# A minibinder for Tol-pal system-associated acyl-CoA thioesterase

The target is bacterial Tol-pal system-associated acyl-CoA thioesterase.

Target sequence: MFLWPVRVYYEDTDSGGVVYHANYMKFMERARTEWLRSHGFEQDELARRDGVIFAVHRASLAFLRPARFNDRLQVSVCLAGHGAASLDFIQEVRPQAGAGTRGEGAGVYCRGEVGVACLDAATLRPRRIPPCLRKILRDR

Starting binder: GNRVGRYVTQEFFDEDGRHFVRLTVTNLRTGRPASRIVQLPPNPAEEQTAPLEDVDGRTLEFLIRRLR

In silico complex, binder last:
């Protein structure tokens, strides 16, 4: 399971130190970007070499527990499915599992189902996921 | 707090060359949904910065940047 660490800064929070709802989307986007990078793909190179970009076309987020300033979080990325021109992710924002952490079921702050479209970089219309990404689809 | 117990769905679509998002917020404590459709700005340089409890403002910025 791919995990990406995030530290909560004041800029992520309201005046009471609670993370804004929209910032969970940013944490999830960073994690998906790093997941793709971990498989050997830079998105700027995908656009230039393969003519594709990826964009969220649907996201459903459940806000379960508030994260706060200075929390250490981890964001998961699971490729749960795909179509010819789409990728479907399940992602969770949890407390970072650091040294000495017990209880793998520690509370989830936010759970998301994120649908991502593969688009032609020039026209921004949906197009087929290029063959170079088939390894990602097999390794989910 | 009022920051939890919500379920937010964002659906993006194009119509007549314009970009839209359908935002649905459901309060999980009451089960009451509210929806609205917001047109994405045609000029990202004039993007609005909204409070984070207004999800569509931040979501729109995120998506405009990802669609470039």
């Amino acid at each position: 399971m791919f995990l990406w660490p995030v530290r909560v800064y004041y800029e992520d929070t309201d005046s009471g130190g609670v993370v804004y709802h929209a910032n969970y989307m940013k944490f999830m986007e960073r994690a998906r970007t790093e997941w793709l990078r971990s498989h050997g793909f830079e998105q700027d190179e995908l656009a230039r070499r393969d003519g594709v970009i990826f964009a969220v076309h649907r996201a459903s987020l459940a806000f379960l527990r508030p994260a706060r300033f200075n929390d250490r979080l981890q964001v998961s990325v699971c490729l749960a499915g795909h179509g010819a021109a789409s990728l479907d992710f399940i992602q969770e924002v949890r407390p970072q599992a650091g040294a000495g952490t017990r209880g793998e079921g520690a509370g989830v702050y936010c759970r998301g189902e994120v649908g991502v479209a593969c688009l032609d970089a020039a026209t921004l219309r949906p197009r087929r996921i290029p063959p170079c990404l088939r390894k990602i689809l097999r390794d989910r | 707090g009022n920051r939890v117990g919500r379920y937010v769905t964002q659906e993006f679509f194009d119509e007549d060359g314009r970009h839209f998002v359908r935002l649905t917020v459901t309060n999980l404590r009451t089960g009451r949904p509210a929806s609205r459709i917001v047109q994405l700005p045609p000029n990202p340089a004039e993007e609005q910065t909204a409070p984070l409890e207004d999800v569509d403002g931040r979501t729109l910025e995120f998506l405009i940047r990802r669609l470039r």

All structures and binding outcomes here are computed, not measured.

## The binder's first strand and C-terminus

Problem 1: How does Y7R affect complex formation?

Solution: Complex formation is predicted to be strongly favoured, and this becomes the running best. The start has no reliable pose, whereas the variant docks with first-strand R7 against target A62. That contact alone hardly explains so large a gain.

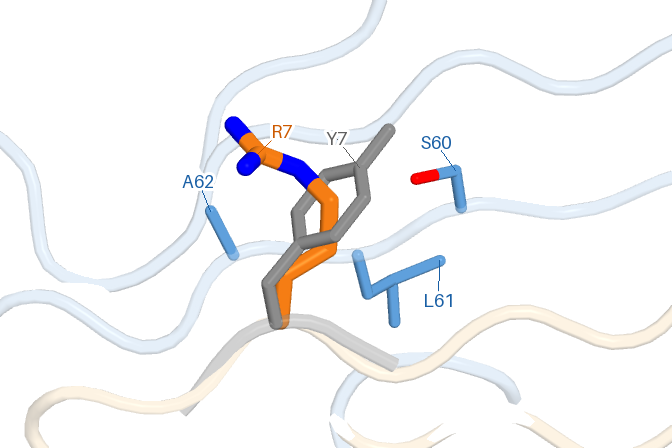
Y7R beside target S60, L61 and A62, with the old side chain gray, the new one orange and target residues blue. Each close-up shows one of several predicted models, with close polar atoms joined by dashes; some don't hold up in repeat predictions, and the text doesn't count them.

Problem 2: Could you check whether the E11G/R68N version betters the running best?

Solution: No, it is predicted to bind more poorly. Strand position 11 loses its salt bridge to target R58. Terminal position 68 trades a salt bridge with target E29 for a hydrogen bond to Q43. Either lost charge pair could matter.

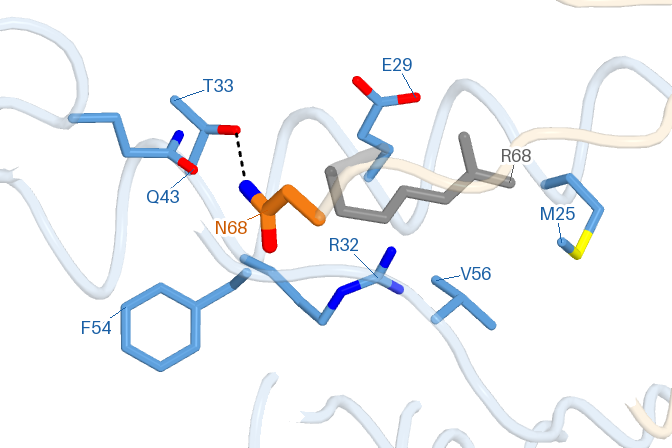
R68N near target E29, R32, Q43 and F54.

Problem 3: Is F12V/L63M a stronger binder than the running best?

Solution: No, it is modelled as weaker. First-strand V12 keeps target H57 but no longer reaches V56, while fifth-strand M63 keeps target A22 but loses K26. Two backbone hydrogen bonds from the binder's tail also disappear.

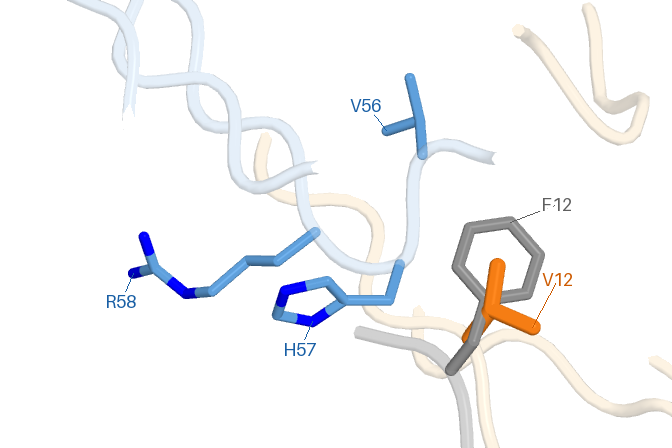
F12V beside target V56, H57 and R58.

Problem 4: If I introduce L28F and R68P, does binding go down?

Solution: Yes, predicted binding drops sharply, leaving no dependable pose. Proline lacks the amide hydrogen that position 68 may need for its backbone bond to target F54. Loop residue L28 only grazes the target, but its replacement could also be responsible.

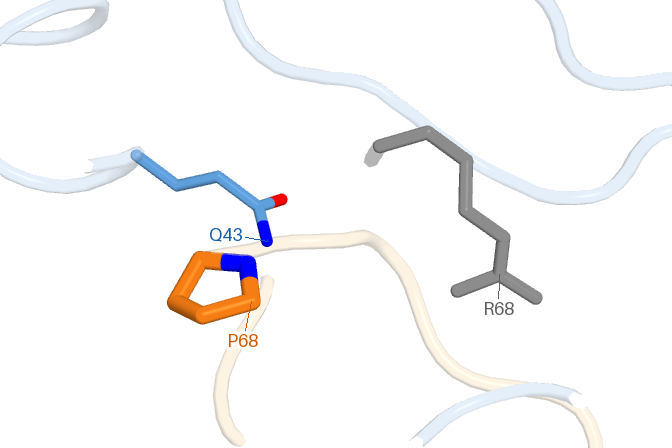
R68P near target Q43, with the old binder overlaid on the new pose.

Problem 5: What happens to affinity with V8L and R68M?

Solution: Predicted affinity rises, and both mutations join the running best. Binder R68 pairs with target E29 but sits near the like charge of R32. M68 instead nestles against target R32, W35, L36, F54 and F89, a largely hydrophobic pocket that plausibly suits a flexible, neutral chain. On the first strand, L8 keeps target F63 and adds H21, so either mutation may contribute.

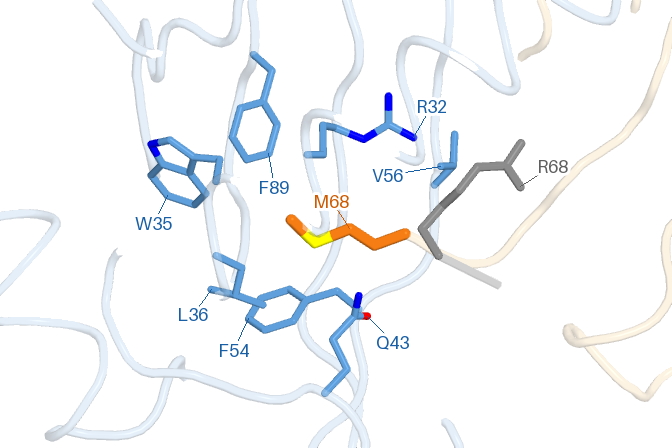
R68M among target R32, W35, L36, F54 and F89.

## The binder's N-terminal loop

Problem 6: What do R3L and M68R do to complex formation?

Solution: It is predicted to be disfavoured. Loop position 3 gives up its salt bridge to target D14 and rests on H21 and F63. Binder R68 makes backbone hydrogen bonds with target E29 and R32 but loses methionine's pocket contacts.

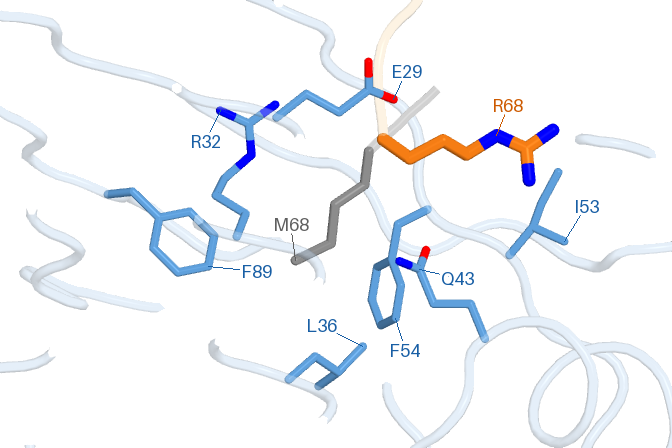
M68R near target E29, R32, L36, F54 and F89.

Problem 7: Could you tell me whether R3L alone improves on the running best?

Solution: No, it is a poorer binder in the prediction. Leucine exchanges target D14, V18 and Y20 for packing against H21 and F63, and neighbouring binder V4 loses its hold on target F63, L64 and R65. Here the new packing apparently fails to cover the losses.

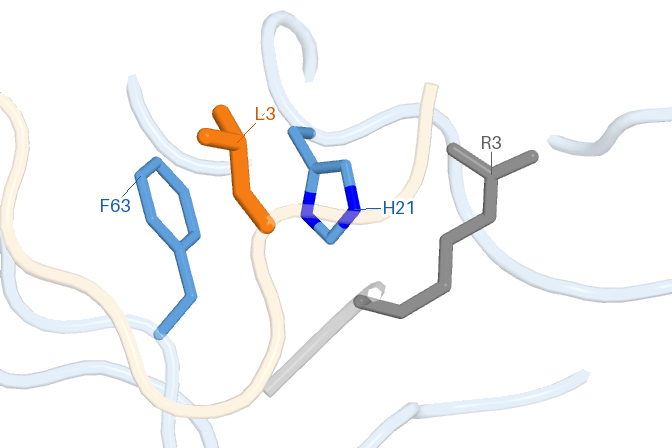
R3L beside target H21 and F63, with the old binder overlaid on the new pose.

Problem 8: Is R3A/L8Y stronger than the running best?

Solution: No, it is predicted to be about equivalent and is not kept. Binder A3 loses the salt bridge to target D14 and touches H21 and F63, while binder Y8 preserves leucine's contacts. The bridge seems dispensable in this combination.

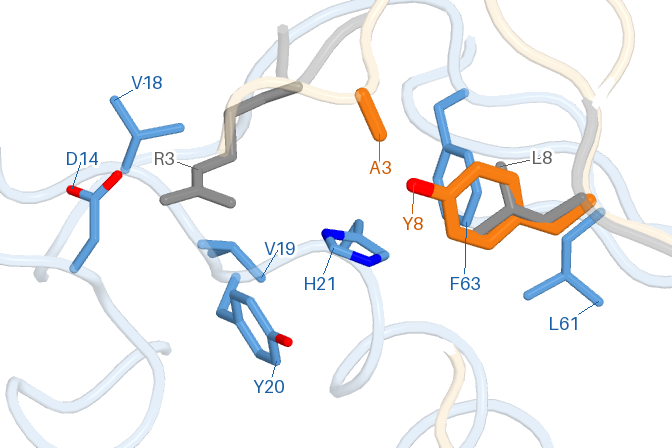
L8Y and R3A near target D14, Y20, H21, L61 and F63.

## The binder's tail and the loop at position 28

Problem 9: If I introduce F12L and M68G, does binding go down?

Solution: Yes, modelled binding drops steeply, and the pose shifts. G68 has no side chain for the pocket and makes no lasting contact. L12, like valine earlier, keeps target H57 but loses V56.

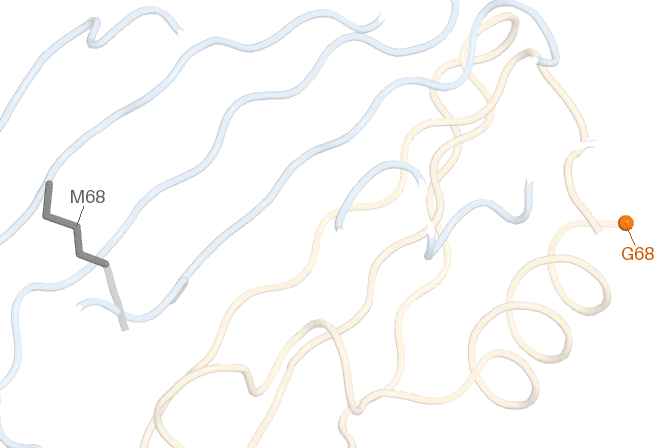
M68G, with the old binder overlaid on the new pose and no target residue close enough to draw.

Problem 10: What happens to affinity with L28R?

Solution: Computed affinity falls heavily, and no trustworthy pose remains. L28 only brushes target A62, F63 and L64, so contacts do not explain this. Leucine may support the binder's own fold, which would also fit the L28F/R68P result.

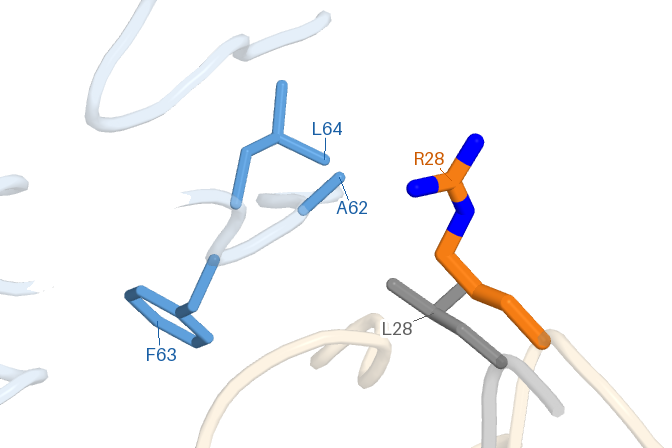
L28R near target A62, F63 and L64.

Problem 11: How does complex formation respond to R66L and M68R?

Solution: It is predicted to be strongly disfavoured. The pose moves and both tail residues let go, losing their backbone bonds to target V56 and F54. Binder L63 also leaves target A22 and K26.

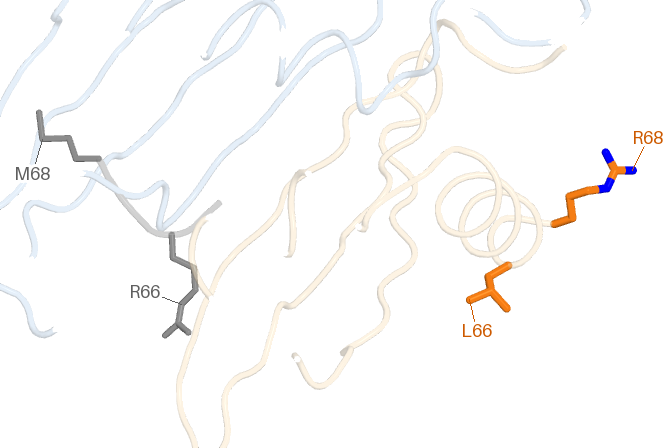
M68R and R66L, with the old binder overlaid on the new pose and no target residue within drawing range.

Problem 12: Would you check whether M68V binds better than the running best?

Solution: No, it is expected to bind far more poorly. V68 holds neither the pocket nor the backbone of target F54, and the pose shifts. Hydrophobicity alone seems insufficient: short, β-branched valine probably cannot reach where methionine does.

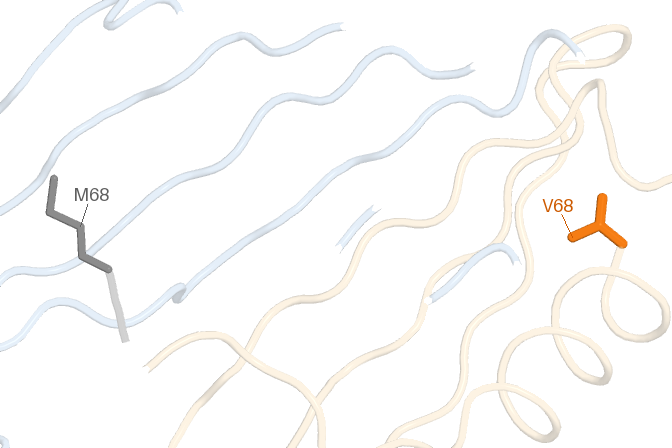
M68V, with the old binder overlaid on the new pose and no target residue near enough to show.

## The binder's strands and flanking loops

Problem 13: Is G5P/T9S stronger than the running best?

Solution: No, it is predicted to be much weaker. S9 retains threonine's hydrogen bond and packing with target S60, but P5 loses glycine's backbone bond to target F63. Proline plausibly disrupts strand pairing, though this trial does not isolate it.

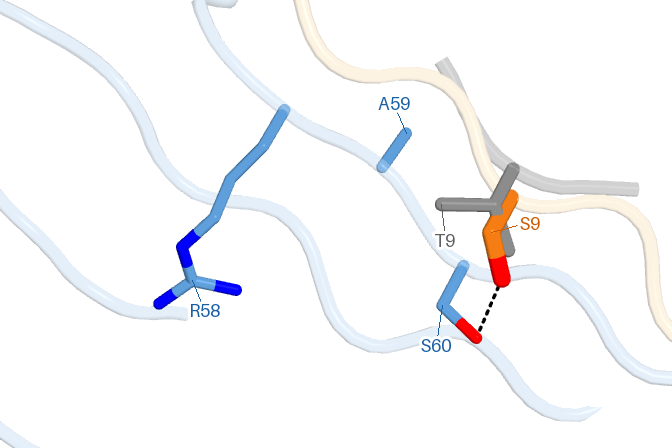
T9S beside target R58, A59 and S60.

Problem 14: If I introduce R6H and M68R, does binding go down?

Solution: Yes, it drops in the prediction. First-strand H6 keeps the backbone bond to target F63, while R68 merely skims target E29, F54, A55 and V56. The vacated pocket is the likelier cause.

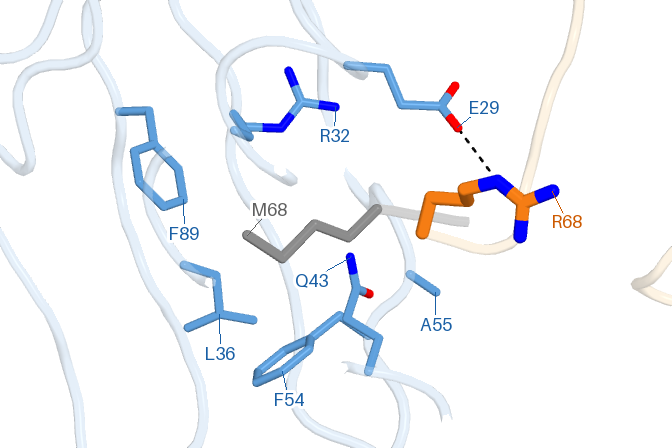
M68R near target E29, R32, F54 and A55.

Problem 15: What happens to affinity with R3L and L60V?

Solution: Predicted affinity rises, making this the running best. L3 again leaves target D14 to lie against H21 and F63, and binder L63 and R65 gain contact with target M25. Since R3L alone does worse, L60V appears to make the difference. Its own contacts do not show why: either residue at this fifth-strand position only grazes target H21.

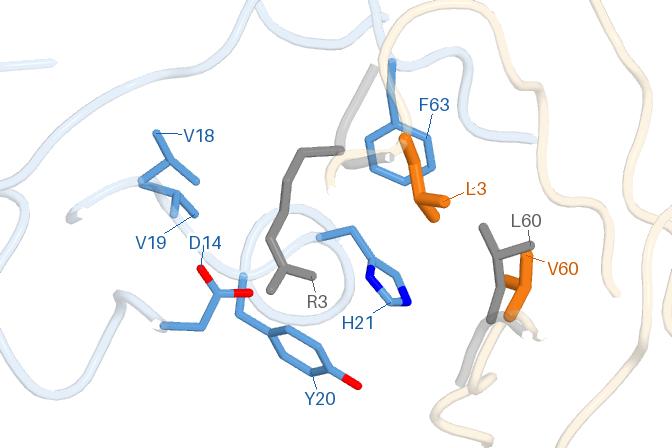
R3L and L60V near target D14, V18, Y20, H21 and F63.

Problem 16: What does M68Q do to complex formation?

Solution: It is predicted to leave it essentially unaffected, and M68 stays. Glutamine loses target L36 and F89 but keeps F54, including the backbone bond, touches V116 and hydrogen-bonds to R32. A neutral chain of similar length apparently serves even when polar.

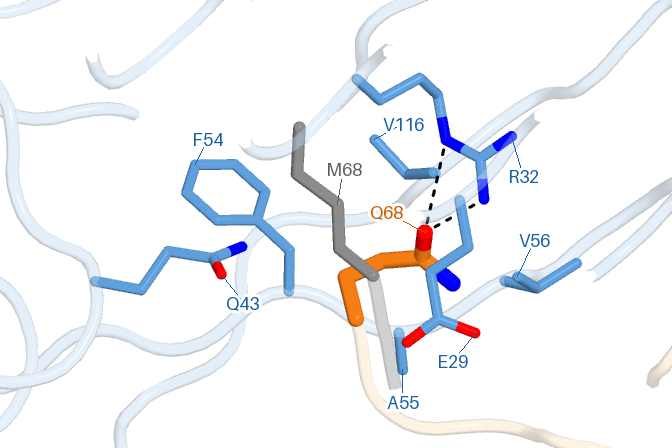
M68Q among target R32, F54 and V116.

Problem 17: Could you check whether Q10Y/E61S betters the running best?

Solution: No, they are predicted to be on par, and neither mutation is kept. First-strand Y10 adds packing on target M25 and retains its backbone bond to A59, while fifth-strand S61 preserves the bond to target H21. Binder R7 and T9 lose contact with target S60, perhaps offsetting the gain.

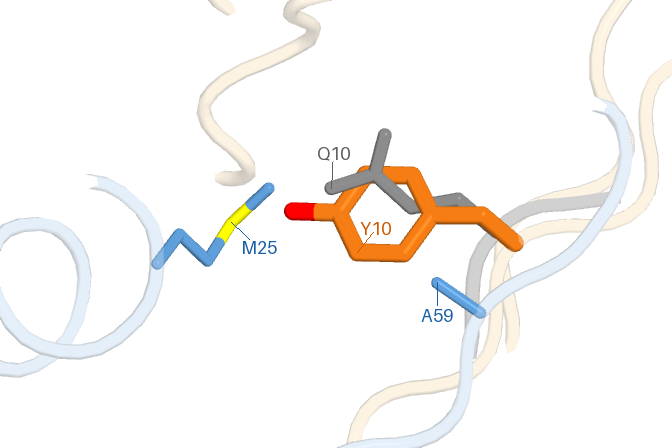
Q10Y beside target M25 and A59.

## The whole interface

The best design overall carries R3L, Y7R, V8L, L60V and R68M. It has a confidently modelled interface and is predicted to bind far better than the start.

Final binder: GNLVGRRLTQEFFDEDGRHFVRLTVTNLRTGRPASRIVQLPPNPAEEQTAPLEDVDGRTVEFLIRRLM

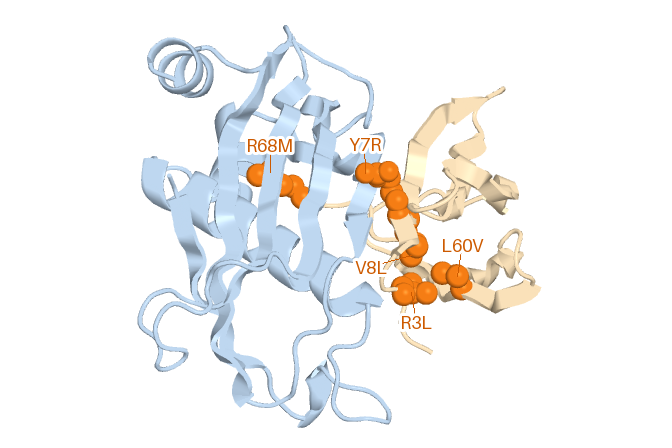
The final complex, with the target pale blue, the binder pale orange and side chains differing from the start as orange spheres.

The predictions favour a binder strand, positions 5 to 12, whose backbone pairs with target F63, L61, A59 and H57. Arginine is clearly preferred to tyrosine at 7. Paired mutations suggest keeping an acid at 11 for target R58, phenylalanine at 12 for target V56, a sizeable side chain at 8 for target F63, and leucine at 63 against the target helix. Leucine at 3 is favoured only alongside V60.

At the tail, they favour backbone bonds to target V56 and F54, with a long, uncharged residue at 68, either methionine or glutamine. They argue against short or positively charged residues there, against replacing binder L28 and, less certainly, against leucine at 66 or proline where the backbone pairs with the target.